The target is an antitoxin VbhA domain-containing protein from Pseudomonas.

Target sequence: MECKKDTAAMLEWRSRYLAEGILHEEDYDQALRSAEALEHSGVISASEWIEMVRLANTALLKLR

Starting nanobody (VHH), numbered sequentially along the chain: QVQLVESGGGLVQPGGSLRLSCAASGFTLRFRTMNWVRQPPGKGLEWVSGIGHNGSIKTYADSVEGRFTIIRDNDKKMVYLQMTSLKTEDTAVYYCAREPVLVSPPGLEQIDVEGQGTQVTVSS

Modelled complex:
Amino acid sequence: MECKKDTAAMLEWRSRYLAEGILHEEDYDQALRSAEALEHSGVISASEWIEMVRLANTALLKLR
Amino acid sequence: QVQLVESGGGLVQPGGSLRLSCAASGFTLRFRTMNWVRQPPGKGLEWVSGIGHNGSIKTYADSVEGRFTIIRDNDKKMVYLQMTSLKTEDTAVYYCAREPVLVSPPGLEQIDVEGQGTQVTVSS
Repeated sequence: MECKKDTAAMLEWRSRYLAEGILHEEDYDQALRSAEALEHSGVISASEWIEMVRLANTALLKLR
Repeated sequence: QVQLVESGGGLVQPGGSLRLSCAASGFTLRFRTMNWVRQPPGKGLEWVSGIGHNGSIKTYADSVEGRFTIIRDNDKKMVYLQMTSLKTEDTAVYYCAREPVLVSPPGLEQIDVEGQGTQVTVSS
């Protein structure tokens, strides 16, 4: 029931990959690889991983 | 360049088996849901099977469930379709097909890349 909060890592990731609101294909793979590494190392949570994937999907699909 | 190359088709008698292969290049296979679709002679495309990014969720059309198995090998960048108990109605060109994202929203699944296809002919 707490509001979702963004960590510094999630905010940096969003700035790096989603600044323009769209993703090209090669950037999508890099964004997911980056988020995967953050989740594996424990820097982001499972819920943050899910949100980051959702944001990346939306950004890629806008070009479609 | 994003590319999918199918192989392993051929002529087989009813009741026979084949394994189709799909070599993927130009993208990160583990970040995509993958599918097999087929086109029977004179008909439109028919979805056959799908496999989620981690390989734990496999789906099949009713017509092939129990006879076909979809497999992925993310390290080798390969997707396979193991077909058994083949029937004449399985005759088609089979295509390996990629969805554009890791997990498509329900009801928004779409294919953005497919290969050249491999012919499977099941005949006496």

All structures and outcomes here are computed rather than measured, so every effect on binding is a prediction.

## Trial 1: R30→Y

Applied to the starting nanobody, R30→Y is predicted to disfavor binding. The binder's R30 forms a salt bridge with E36 on a target helix, whereas the tyrosine variant cannot be placed reliably. Loss of the charge pairing is a plausible cause, and R30 stays.

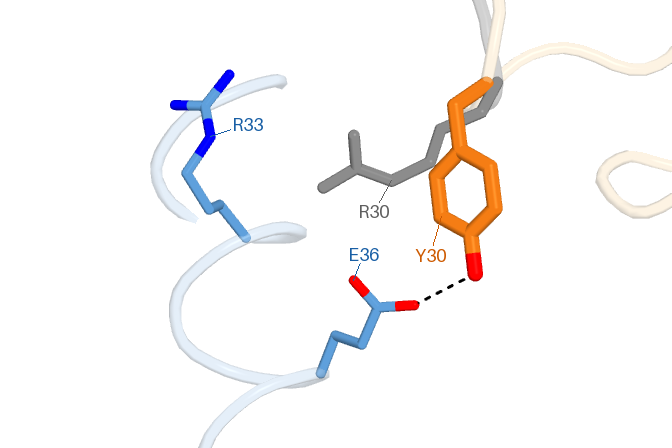
The R30→Y swap, with the old side chain in gray, the new one in orange and target residues R33 and E36 in blue. Here and below, any dashes link polar atoms that lie close in one sampled model; the discussion ignores those that don't recur across predictions.

## Trial 2: V101→L

For the V101→L variant, the computed verdict is strongly detrimental. Valine rests against target Y28, N57, L60 and L61, a largely nonpolar helical surface. Leucine yields no dependable model of the complex, so a poor fit for its longer side chain can only be inferred. V101 is retained.

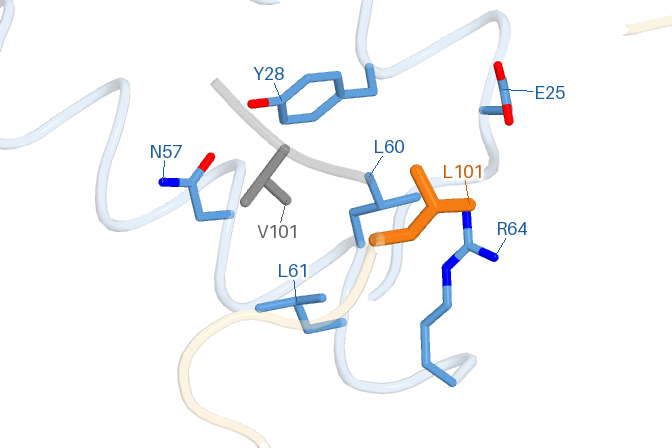
V101→L laid onto the earlier design's pose, near target Y28, N57, L60 and L61.

## Trial 3: F27→R

Against the target, the F27→R form is expected to perform far worse than the running best. F27 only grazes target E25 and D29. Arginine might seem suited to these acidic neighbors, yet the variant's placement is uncertain. Such slight contacts do not explain the penalty, and F27 remains.

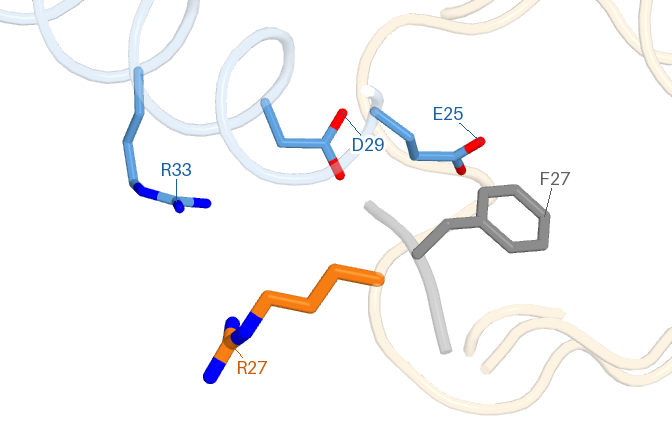
F27→R laid onto the earlier design's pose, beside target E25, D29 and R33.

## Trial 4: V103→F

Introducing V103→F strongly favors predicted binding. Valine contributes a backbone hydrogen bond to target N57, whereas phenylalanine lies against target I50 and V53. The larger ring probably buries hydrophobic surface beyond the reach of valine. This variant becomes the running best.

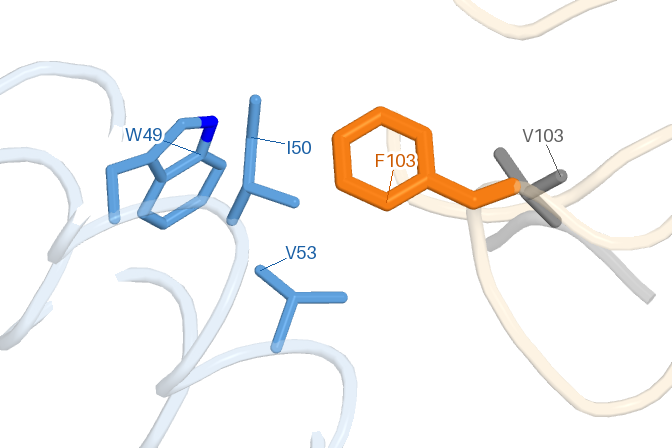
V103→F with target W49, I50 and V53.

## Trial 5: V101→I

The modeled effect of V101→I is detrimental. Isoleucine preserves the contacts with target Y28, N57 and L61 but loses that with L60. Since both residues branch at the β-carbon, the extra bulk appears to be what disturbs the fit. The swap is not kept.

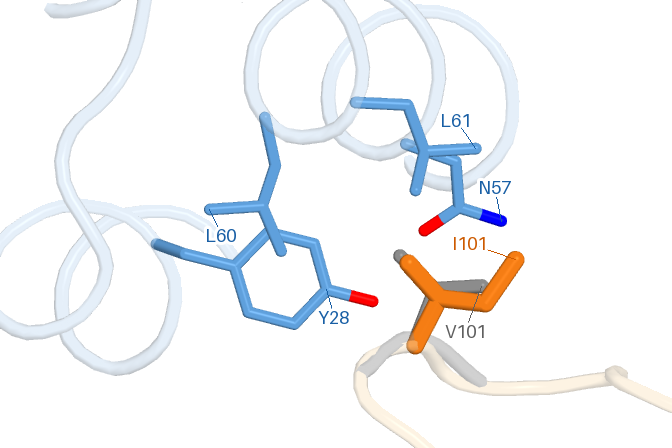
V101→I among target Y28, N57, L60 and L61.

## Trial 6: F31→L

The F31→L form is predicted to bind far less well than the running best. F31 spans target L32, R33 and E36, of which leucine reaches only L32, and the binder's T28 also loses its packing against target D29. The broad ring seems necessary to cover this stretch of helix, and it is retained.

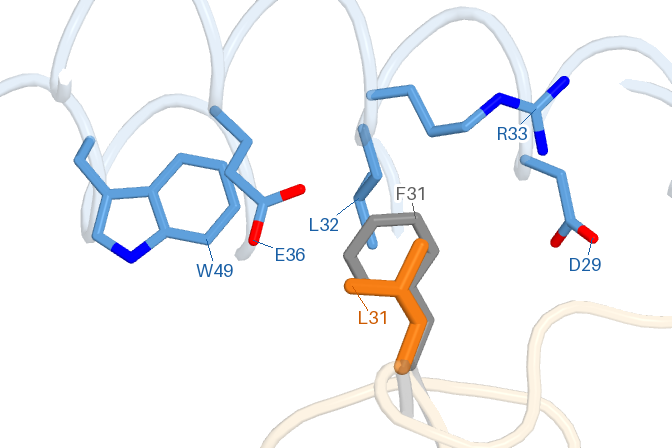
F31→L with target D29, L32, R33, E36 and W49.

## Trial 7: L102→M

Applied to the running best, L102→M favors binding in the model. Methionine keeps leucine's backbone hydrogen bonds to target Y28 and N57 and its contacts with L32 and V53, while also reaching target W49. Its flexible, unbranched chain likely extends further into this hydrophobic site. M102 is carried forward alongside F103.

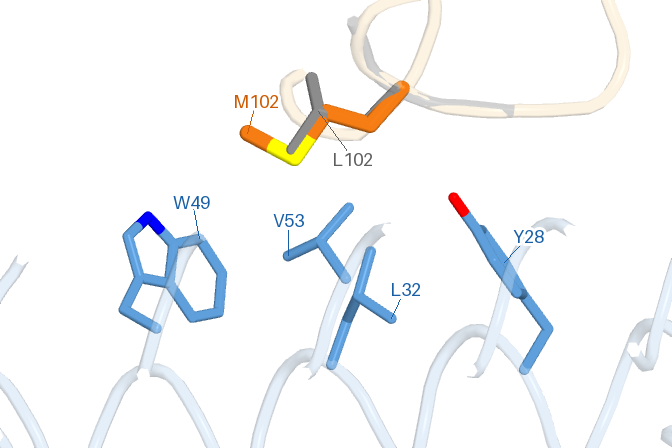
L102→M among target Y28, L32, W49 and V53.

## Trial 8: M102→V

For M102→V, the predicted verdict is detrimental. The backbone hydrogen bonds persist, but the side chain no longer meets target L32, W49 or V53, presumably because valine is too short. The binder's F103 gains contact with target W49, apparently without making up the loss. M102 stays.

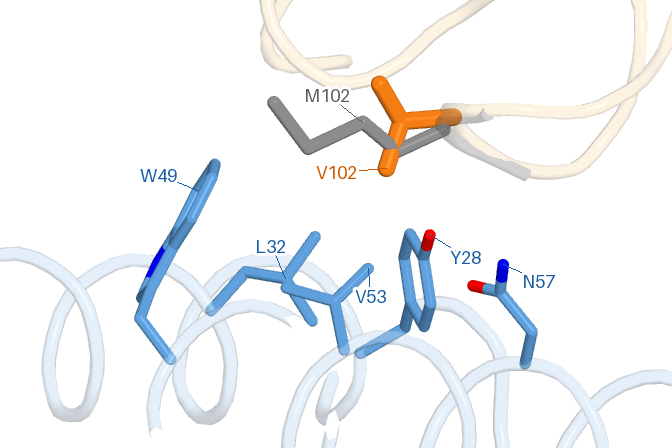
M102→V with target Y28, L32, W49, V53 and N57.

## Trial 9: M102→P

Against the target, the M102→P form is computed to perform far worse than the running best, and no reliable bound arrangement emerges. Proline lacks an amide hydrogen and constrains the backbone, so it may disrupt hydrogen bonding to target Y28 and N57 as well as forfeiting methionine's reach. The swap is discarded.

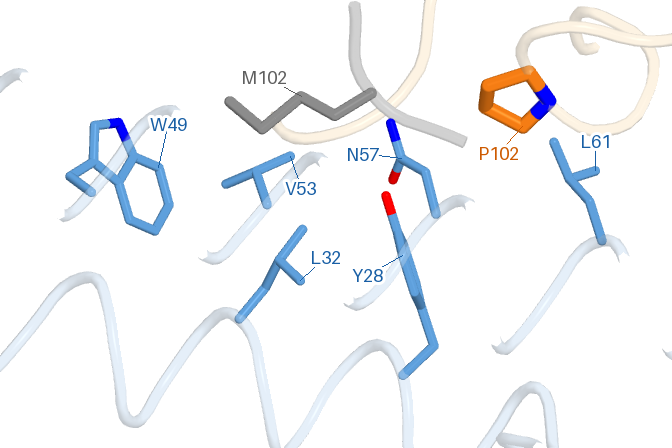
M102→P laid onto the earlier design's pose, near target Y28, L32, W49, V53 and N57.

## Trial 10: R30→I

Introducing R30→I is expected to disfavor binding. The salt bridge to target E36 disappears, and isoleucine makes no lasting contact in its place. The binder's F31 also loses contact with that glutamate, which suggests that arginine helps position its neighbor. R30 is kept.

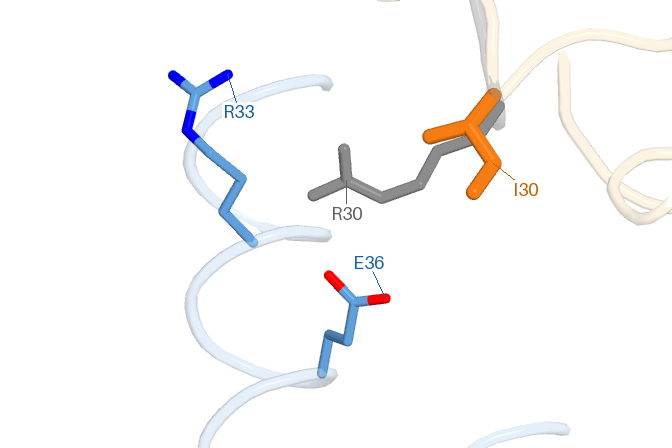
R30→I beside target R33 and E36.

## Trial 11: F27→K

The computed effect of F27→K is strongly detrimental. Lysine merely brushes target E25, E26 and D29, while the binder's adjacent T28 loses its hydrogen bonds to target D29 and R33. This suggests that F27, which is retained, supports the shape of its own loop, a role that could also account for the arginine result.

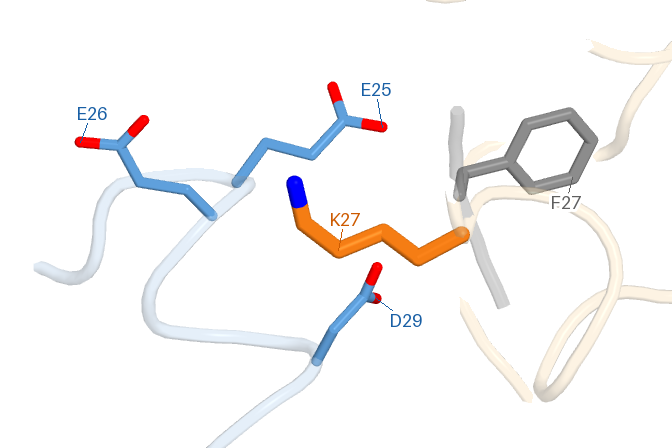
F27→K near target E25, E26 and D29.

## Trial 12: R30→L

The R30→L form is predicted to perform worse than the running best. Leucine makes only glancing contact with target E36, and the binder's F31 again loses touch with that residue. As with tyrosine and isoleucine, the missing positive charge is the likely cause. The running best is unchanged.

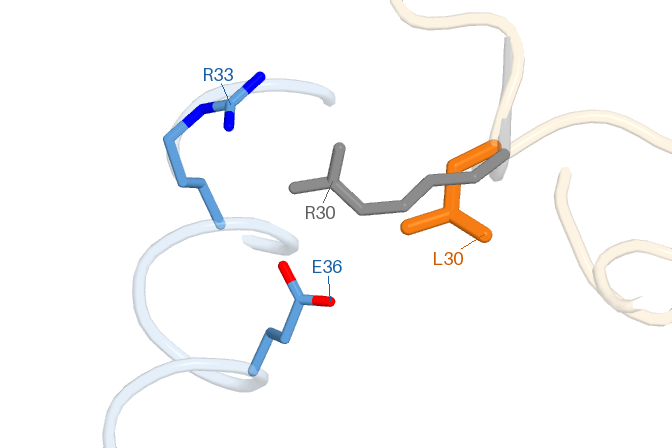
R30→L beside target R33 and E36.

## Trial 13: V101→L

Applied to the running best, which now carries M102 and F103, V101→L disfavors predicted binding. Leucine still meets target N57 and L61 but loses Y28 and L60, and the binder's M102 loses its backbone hydrogen bond to target N57. A larger residue may displace the loop, in keeping with trials 2 and 5. V101 remains.

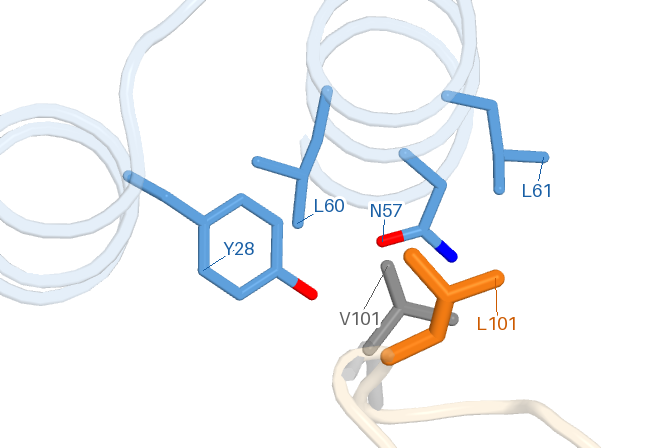
V101→L among target Y28, N57, L60 and L61.

## Trial 14: T28→I

For the T28→I variant, the modeled effect is inconsequential. Isoleucine gives up threonine's side-chain hydrogen bonds to target D29 and R33, but keeps the backbone bond to D29 and rests against both residues. Added packing may offset the lost polar contacts. With no clear gain, T28 stays.

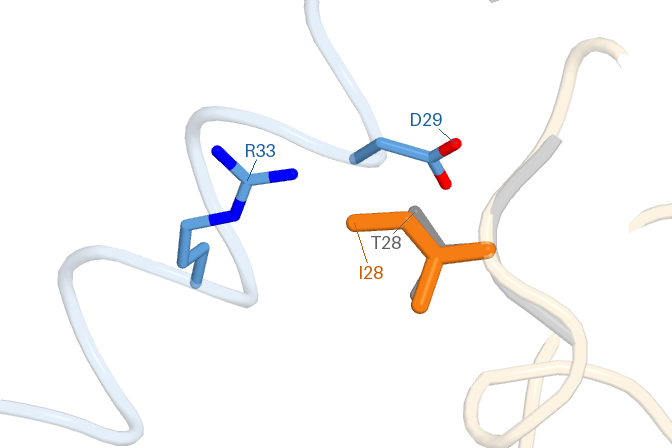
T28→I with target D29 and R33.

## Trial 15: F27→W

Against the target, the F27→W form is expected to perform worse than the running best. Tryptophan skims target D29 and no longer reaches E25, a change too small to explain the result. The penalty is milder than with arginine or lysine, perhaps because an aromatic ring partly preserves the loop's shape. F27 is kept.

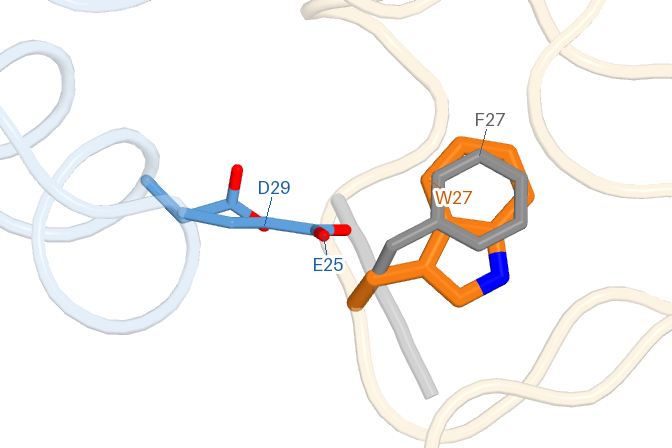
F27→W near target E25 and D29.

## Trial 16: M102→Y

Introducing M102→Y strongly disfavors predicted binding. Tyrosine keeps the backbone hydrogen bonds to target Y28 and N57 and still meets L32, W49 and V53, so the contacts do not explain the loss. The rigid ring may crowd the site, or its hydroxyl may be costly to bury. M102 is retained.

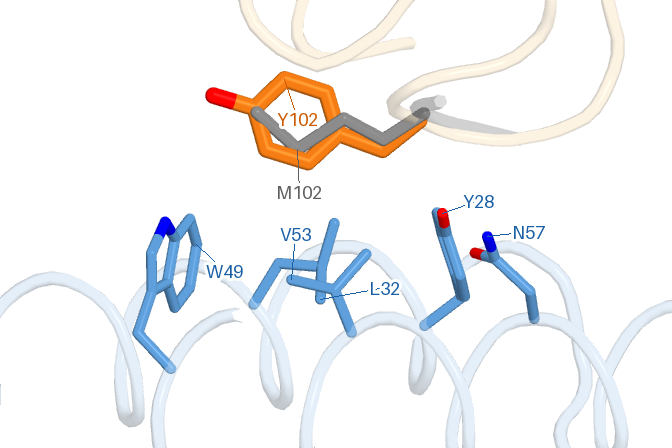
M102→Y with target Y28, L32, W49, V53 and N57.

## What the target asks of a binder

The best design overall carries L102→M + V103→F and is predicted to bind far better than the starting nanobody, with a confidently modeled interface.

Final sequence: QVQLVESGGGLVQPGGSLRLSCAASGFTLRFRTMNWVRQPPGKGLEWVSGIGHNGSIKTYADSVEGRFTIIRDNDKKMVYLQMTSLKTEDTAVYYCAREPVMFSPPGLEQIDVEGQGTQVTVSS

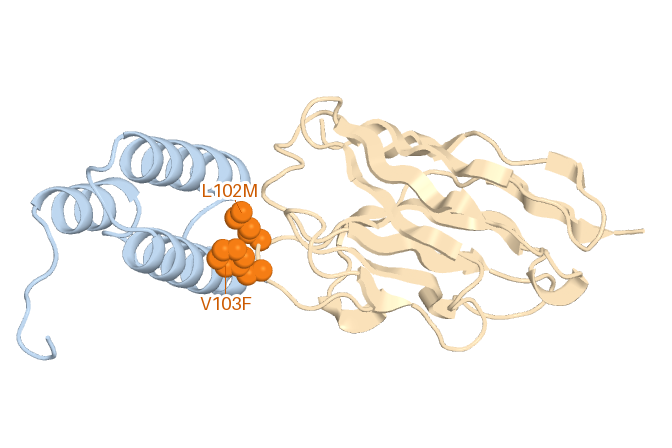
The final complex, with the target in pale blue, the binder in pale orange and the changed side chains, M102 and F103, as orange spheres.

The predictions favor a closely fitted hydrophobic segment at binder positions 101 to 103. Position 101 prefers compact valine against target Y28, N57, L60 and L61. Position 102 prefers flexible methionine, whose side chain reaches target L32, W49 and V53 while its backbone bonds to Y28 and N57. At position 103, phenylalanine covers target I50 and V53 and gives the largest predicted gain.

Around this segment, the models favor complementary charge and a broad aromatic contact: binder R30 pairs with target E36, and binder F31 lies across target L32, R33 and E36. Further salt bridges, untested by any swap, join binder R32 to target E25 and D29, binder R98 to target E25, and binder D112 to target R64. Binder position 28 accepts threonine or isoleucine, while position 27 prefers phenylalanine despite making little direct contact.

The predictions argue against enlarging the binder's V101, replacing M102 with a short or rigid residue, reducing F31 to leucine or removing the charge of R30. They also disfavor a positive charge at position 27, even though acidic target residues lie close by.